The target is a bacteriocin immunity protein from Lactobacillus.

Target sequence: METSSSEKLRQDIFNYLLRNENRDFEKDYQAIINTILIAVNAEDLYSMTNREVHYARLVFNKIMETRALVDGGKDE

Starting nanobody binder, numbered sequentially along the chain: QVQLVESGGGLVQPGGSLRLSCAASGFTFSNDAWGWFRQDPGKEREFVAALTWNGKFIAYADSVKGRFTISRDNAKNTLYLQMNNPKPEDTAVYYCARQELRRSGSYERVRLYWGQGTQVTVSS

Predicted starting complex, target first:
Amino acid sequence: METSSSEKLRQDIFNYLLRNENRDFEKDYQAIINTILIAVNAEDLYSMTNREVHYARLVFNKIMETRALVDGGKDE
Amino acid sequence: QVQLVESGGGLVQPGGSLRLSCAASGFTFSNDAWGWFRQDPGKEREFVAALTWNGKFIAYADSVKGRFTISRDNAKNTLYLQMNNPKPEDTAVYYCARQELRRSGSYERVRLYWGQGTQVTVSS
Repeated sequence: METSSSEKLRQDIFNYLLRNENRDFEKDYQAIINTILIAVNAEDLYSMTNREVHYARLVFNKIMETRALVDGGKDE
Repeated sequence: QVQLVESGGGLVQPGGSLRLSCAASGFTFSNDAWGWFRQDPGKEREFVAALTWNGKFIAYADSVKGRFTISRDNAKNTLYLQMNNPKPEDTAVYYCARQELRRSGSYERVRLYWGQGTQVTVSS
């Protein structure tokens, strides 16, 4: 059974995309999950302990920081 | 079947630069991610950087942020790590890692594949 902290992280990723990137939502959601999984060296979010999910959240924060720099530099 | 081959390691002076490559074969294009890790003997393997296949989402370890750049050439199916301003603490065996996505219903599982590693030594 997935932990509540893991479900919360997935919800926060979902909400991040709703606020920022809607056109390729399903691909972007999966891409963020996959980037987190490789960074924490995990096969899925569902088997992680709360401490592992905490590290995954830190990785998600790094992804958001990097994306914010790219988005802030775009001229459309 | 699937294969990852790292190259480009070697000796580099502090303040110089080095570019690592990881050629992949046997993987399908998908929403999988690639990454670099590193490890010294007797220490835990440390995450360095990762990105998605389209380069849209990227994560860096704090220790390399601003100095290393991860990138991908989809035409060559190759992952790169540009190491600028390397420091003695960057000395390690660098491993390329790539996932293969296995989907079943609403649950995502990935299988991770690893290269054999390439040694980077930053002179002190």

All structures and binding effects here are predictions from computer-modelled interfaces, not measurements.

## Round 1: A50L

Problem: The starting design is the first parent, the best design so far. How does A50L, in the binder's CDR2, affect it?

Solution: Predicted binding is much weaker. A50 only grazes target T35 and I38, and the leucine variant cannot be placed reliably on the target. There may be too little room against this helix for a larger side chain. The parent is kept.

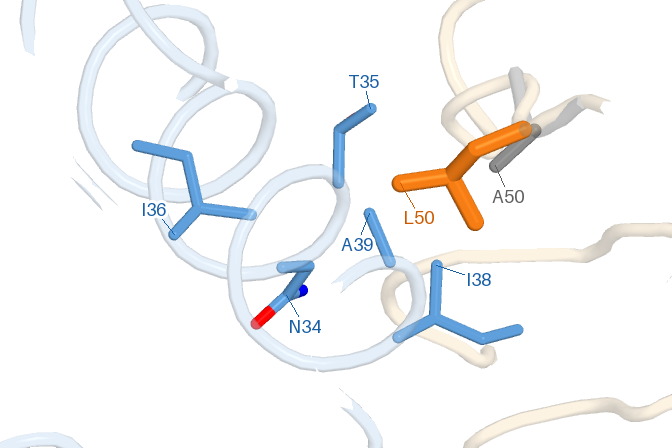
A50L is laid onto the parent's pose, with the old side chain gray, the new one orange and target residues, including T35 and I38, blue. Throughout, dashed lines are the polar contacts of just the one model drawn; the text follows the consensus of the predictions, so the two can differ.

## Round 2: F57Y and L112W

Problem: What follows from combining F57Y in CDR2 with L112W in CDR3?

Solution: The variant ranks far lower and is dropped. In the parent, F57 rests against target D28, A31, I32, I63 and R67, while L112 meets target I38 and N41. The variant has no dependable binding pose. Both edits add bulk at existing contacts, so crowding is plausible, but their effects cannot be separated.

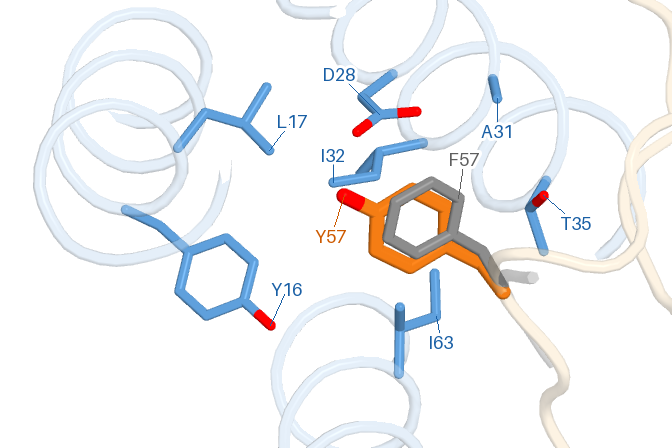
F57Y is shown on the parent's pose near target D28, A31, I32 and I63.

## Round 3: T52S

Problem: T52S removes a methyl group in CDR2. How does the design fare?

Solution: The edit is predicted to boost binding. S52 keeps the threonine's contact with target A31 and adds a backbone hydrogen bond with target T35. Binder N31 also gains contact with target Q30. Losing the branched side chain may let the loop settle better against the helix. This variant becomes the parent.

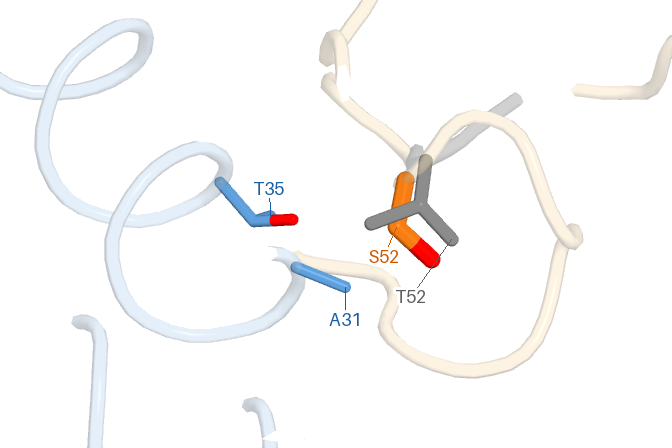
T52S is shown beside target A31 and T35.

## Round 4: R109S

Problem: What does replacing a CDR3 arginine with serine, R109S, do?

Solution: It is predicted to be strongly deleterious. R109 forms a salt bridge with E43 in a target loop, and without the arginine no trustworthy pose emerges. Serine has neither its reach nor its charge, suggesting that this pairing helps anchor CDR3. The parent stands.

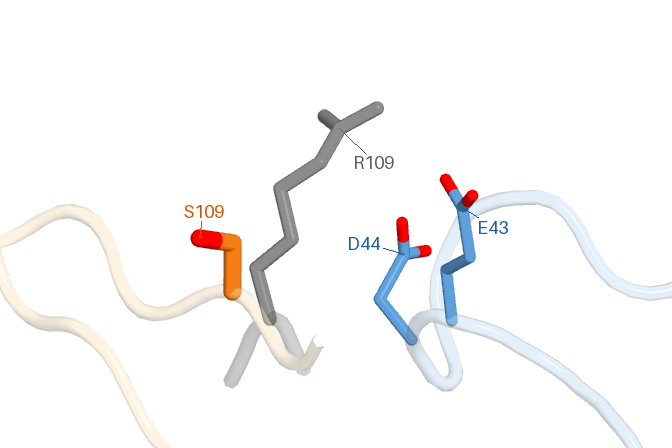
R109S is overlaid on the parent's pose beside target E43 and D44.

## Round 5: G35M and Y107S

Problem: How does G35M in CDR1 perform together with Y107S in CDR3?

Solution: Predicted binding is sharply reduced, and the pair is discarded. In the parent, G35 just brushes target I38 and Y107 makes no consistent target contact. The variant's placement is uncertain. Methionine might crowd the space glycine leaves, or tyrosine might support the loop's shape, but the contacts do not settle the cause.

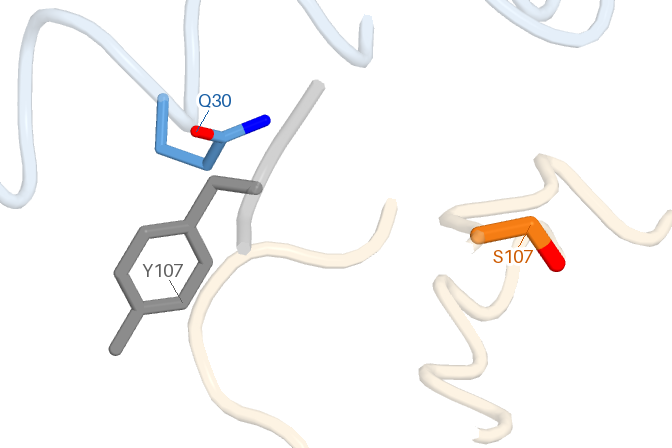
Y107S is shown on the parent's pose near target Q30.

## Round 6: F57N

Problem: F57N swaps a CDR2 aromatic ring for a small amide. What is the effect?

Solution: The design ranks far lower. F57 covers target A31, I32 and I63, flanked by D28 and R67, whereas the asparagine variant finds no convincing pose. A short polar group probably cannot replace a broad ring on this largely nonpolar patch. F57 stays.

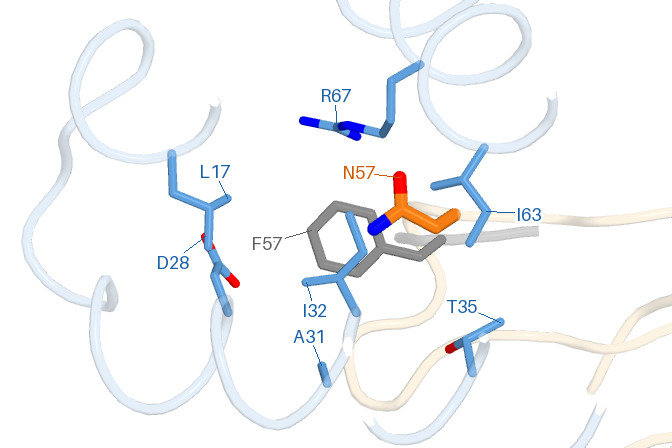
F57N is laid onto the parent's pose among target D28, A31, I32, I63 and R67.

## Round 7: E108P

Problem: What happens when E108P puts a proline into CDR3?

Solution: The edit is predicted to diminish binding greatly and is not kept. E108 makes only glancing contact with target Q30, L37, E43 and D44, yet the variant lacks a reliable pose. Those slight contacts hardly explain the loss. Proline restricts the backbone and might misplace the neighbouring binder R109.

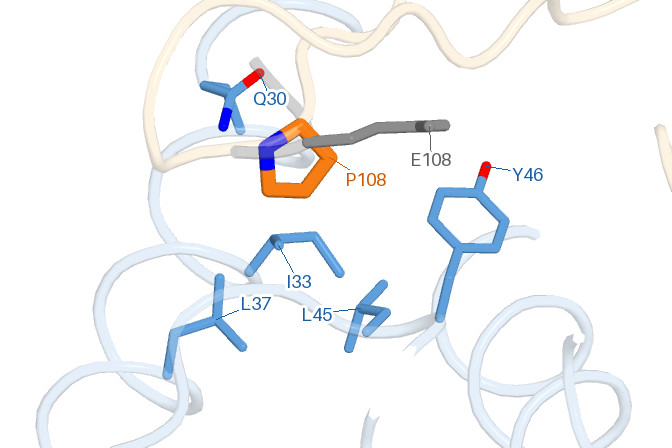
E108P is shown near target Q30, L37 and Y46.

## Round 8: V110L

Problem: V110L lengthens a nonpolar CDR3 side chain. How does it compare with the parent?

Solution: Predicted binding is stronger. V110 touches target L37 and E43 and shares a backbone-to-backbone hydrogen bond with E43, while L110 holds no consistent contact. Elsewhere, binder I58 gains packing and a backbone hydrogen bond with target T66, and binder N31 loses target Q30. The local contacts do not explain the gain, which may come from a subtle reseating of the binder. V110L is carried forward.

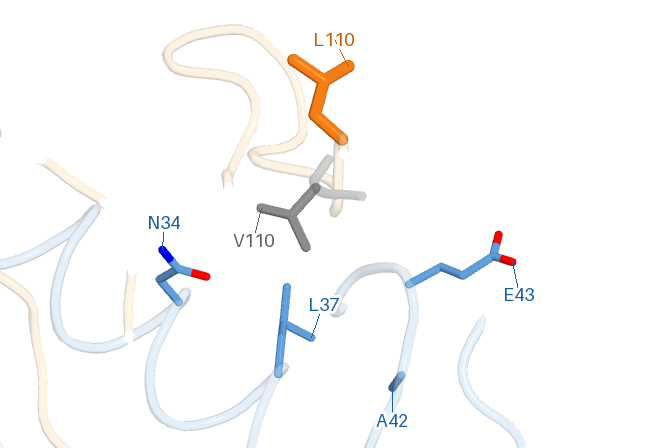
V110L is shown near target N34, L37, A42 and E43.

## Round 9: W53Q and F57Y

Problem: What comes of making both W53Q and F57Y in CDR2?

Solution: The pair ranks far lower, so the parent remains. W53 lies against target K27 and A31, and F57 against a patch that includes target A31, I32 and I63. In the variant the binder moves: Q53 has no lasting contact, and Y57 only skims target K8 and Q11. The original CDR2 packing is lost, though neither edit can be blamed individually.

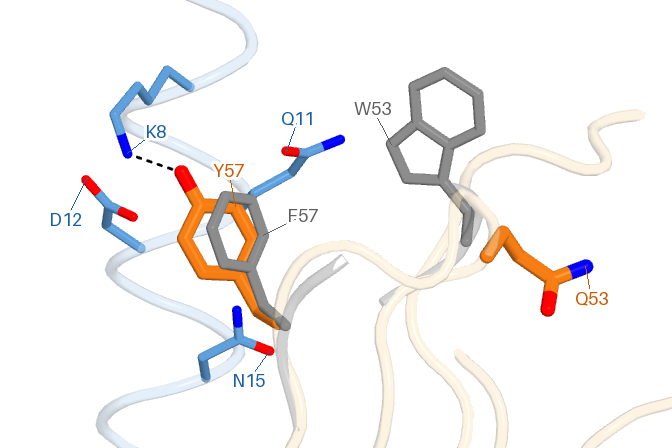
W53Q and F57Y are shown with the parent laid onto the variant's pose, near target K8, Q11, D12 and N15.

## Round 10: S52D and L112I

Problem: How does the design respond to S52D in CDR2 plus L112I in CDR3?

Solution: Predicted binding is improved, making this the new parent. D52 keeps the contact with target A31 and forms a backbone hydrogen bond with target T35, which S52 no longer shows in the parent. Where L112 meets only target I38, I112 also reaches N41 and A42, so its branching may suit the end of the helix.

Binder K56 also trades a close approach between like charges for a backbone hydrogen bond, both with target R67, while binder F57 loses contact with target L17. The credit belongs to the two edits jointly.

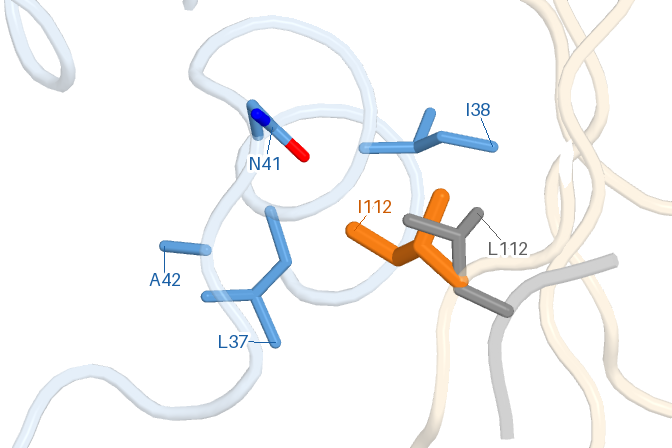
L112I is shown beside target L37, I38, N41 and A42.

## Round 11: D52F and R111V

Problem: D52F in CDR2 and R111V in CDR3 each replace a charge with a nonpolar group. What results?

Solution: Predicted binding is far weaker. In the parent, D52 sits against target A31 and T35, and R111 forms a salt bridge with target E43. The variant yields no credible pose. A ring may be too large at position 52, and valine cannot make the salt bridge, so either edit could be responsible. Neither is kept.

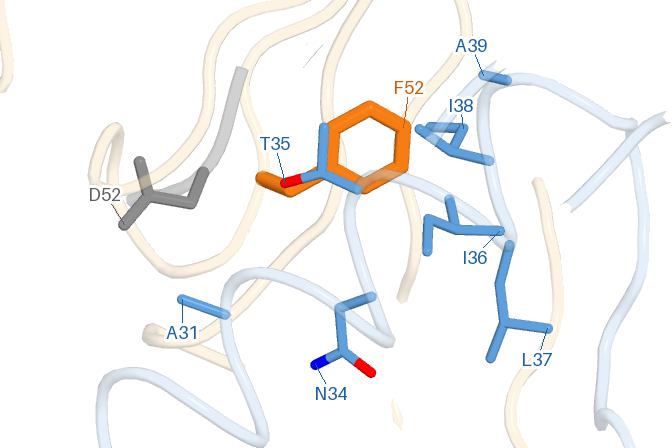
D52F is overlaid on the parent's pose near target A31, N34 and T35.

## Round 12: W53G and F57Y

Problem: What is the effect of pairing W53G with F57Y in CDR2?

Solution: The combination is predicted to be roughly neutral, and the parent is retained. G53 gives up the tryptophan's contacts with target K27 and A31. Y57 preserves the phenylalanine's packing and adds a hydrogen bond to target D28, which may offset that loss. Tyrosine can therefore fit here, suggesting that the setbacks in rounds 2 and 9 depend on the accompanying edits or the different parents.

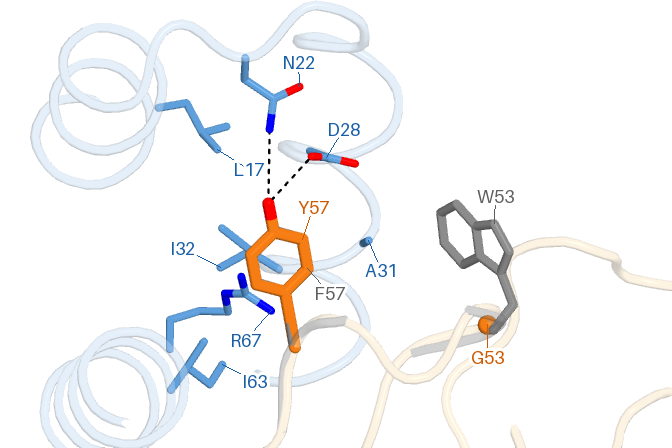
W53G and F57Y are shown with target D28, A31, I32, I63 and R67.

## Round 13: R109H

Problem: How does histidine compare with arginine in the CDR3 edit R109H?

Solution: It ranks far lower. The salt bridge from R109 to target E43 disappears, the binder shifts, and H109 merely grazes target Q30. Histidine is shorter and mostly uncharged at neutral pH. Together with R109S, this points to a need for a long, positive side chain. R109 stays.

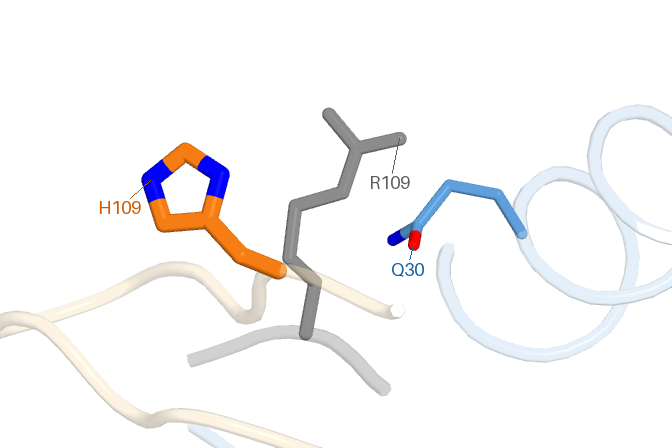
R109H is shown near target Q30, with the parent laid onto the variant's pose.

## Round 14: A97L and R98I

Problem: What do A97L and R98I, adjacent edits at the start of CDR3, do together?

Solution: They are predicted to be highly deleterious and are dropped. A97 and R98 each touch target I38 only lightly, and the variant cannot be positioned with confidence. The edits might crowd I38 or disturb the base of the loop, but such faint contacts leave the cause open.

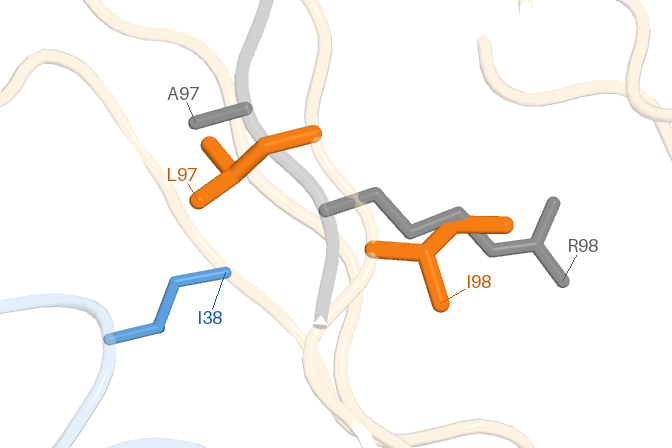
A97L and R98I are shown beside target I38.

## Round 15: K56Q and L110I

Problem: How does K56Q in CDR2 fare alongside L110I in CDR3?

Solution: Predicted binding is essentially unchanged. Q56 loses the lysine's salt bridge with target D28 and its packing against D28 and R67, but keeps the backbone hydrogen bond with R67 and touches target R23. I110, like L110, only brushes target N34, L37 and E43. This salt bridge thus seems replaceable, at least in this pairing. The parent remains.

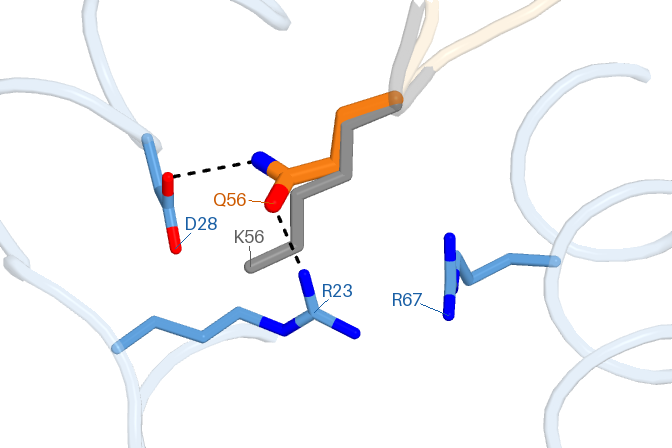
K56Q is shown with target R23, D28 and R67.

## Round 16: F57I and L110F

Problem: What happens with F57I in CDR2 and L110F in CDR3?

Solution: Predicted binding is greatly reduced. The parent has broad contact from F57 around target I32 and I63, and slight contact from L110 near target L37. The variant has no dependable pose. Isoleucine may cover the patch less well than a flat ring, in line with F57N, although the bulkier F110 could also be responsible. Both edits are discarded.

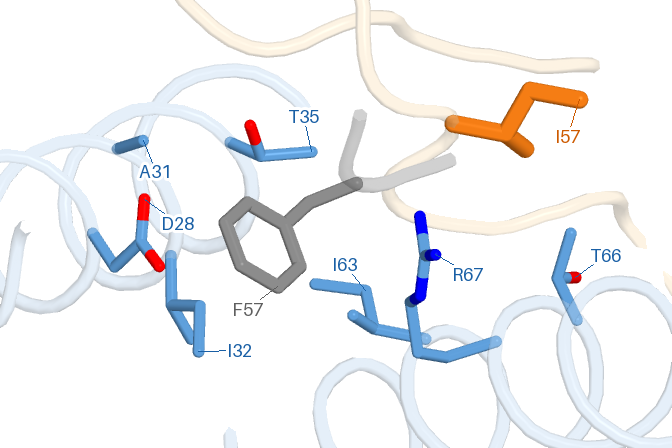
F57I is laid onto the parent's pose among target D28, A31, I32, I63 and R67.

## Round 17: W34E and A59W

Problem: How does the design take W34E in CDR1 combined with A59W in CDR2?

Solution: It ranks far lower, leaving the parent in place. W34 grazes target I38, and A59 grazes target V59, K62 and I63. No reliable pose emerges after the edits. Tryptophan may not fit against that target helix, or glutamate may unsettle the binder around position 34.

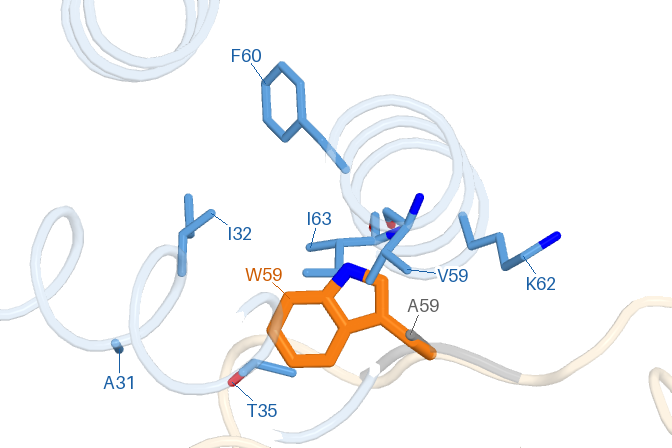
A59W is shown on the parent's pose near target V59, K62 and I63.

## Round 18: W34A

Problem: What does the single CDR1 edit W34A do?

Solution: Its predicted effect is about neutral, and it is not adopted. A34 brushes target I38 just as W34 does. Binder A33 gains contact with target T35, and binder L110 gains a backbone-to-backbone hydrogen bond with target E43, without a net benefit. The large ring appears unnecessary for the modelled interface, so its removal alone is unlikely to explain round 17.

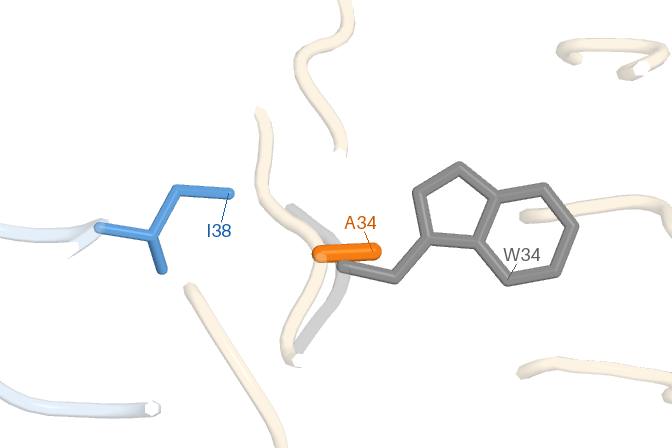
W34A is shown beside target I38.

## Round 19: G35Q and A59E

Problem: What follows from G35Q in CDR1 together with A59E in CDR2?

Solution: The pair is predicted to diminish binding severely and is not kept. G35 lies just within reach of target I38, and A59 of target V59, K62 and I63. The variant's pose is uncertain, despite the possibility of glutamate pairing with target K62. Rounds 5 and 17 also enlarge one of these positions, suggesting tight space, though neither position is tested alone.

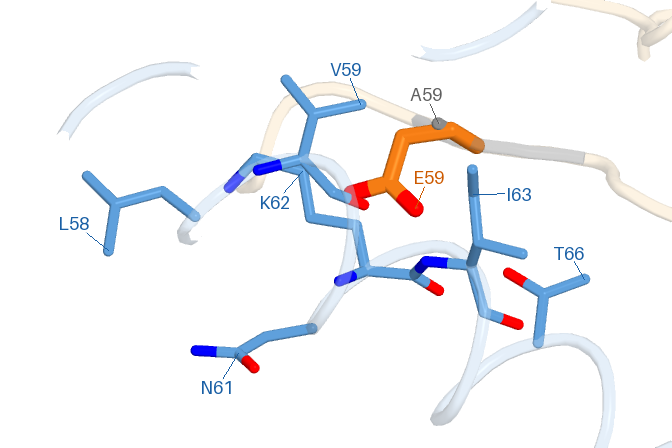
A59E is overlaid on the parent's pose near target V59, K62, I63 and T66.

## The final design

The best design overall comes from round 10. It differs from the start by T52D, V110L and L112I, and its predicted binding is much stronger, with a confidently modelled interface.

Final sequence: QVQLVESGGGLVQPGGSLRLSCAASGFTFSNDAWGWFRQDPGKEREFVAALDWNGKFIAYADSVKGRFTISRDNAKNTLYLQMNNPKPEDTAVYYCARQELRRSGSYERLRIYWGQGTQVTVSS

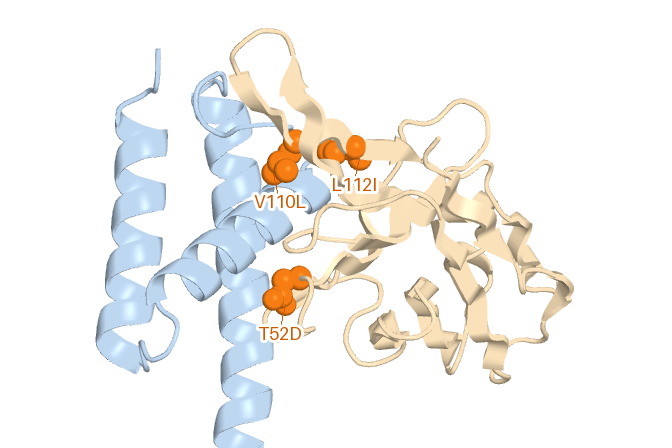
The whole final complex is shown with the target pale blue, the binder pale orange and the side chains that differ from the start as orange spheres.

## What this target wants

The predictions favor an aromatic ring at binder position 57, covering target A31, I32 and I63. Phenylalanine serves throughout, while tyrosine is tolerated in only one combination. They also favor arginine at binder position 109 to pair with target E43, which binder R111 engages too.

Along the target helix bearing A31, T35 and I38, the preference is for a compact residue at binder position 52: serine, or aspartate together with isoleucine at 112. That isoleucine covers target I38, N41 and A42. At binder position 110, leucine ranks above valine despite little direct contact.

The best model also uses binder N31 and Q99 for hydrogen bonds with target N34, and binder F37 and F47 to cover target A39. Binder D62 and K65 form salt bridges with target K62 and E65, respectively. None of these binder residues is edited, so their importance is untested.

The predictions argue against leucine at binder position 50, proline at 108, asparagine at 57, and serine or histidine at 109. Paired edits give more tentative warnings against enlarging binder G35, A59 or A97, or placing bulky rings at 52, 110 or 112. A residue that hardly contacts this target may still have little room to grow.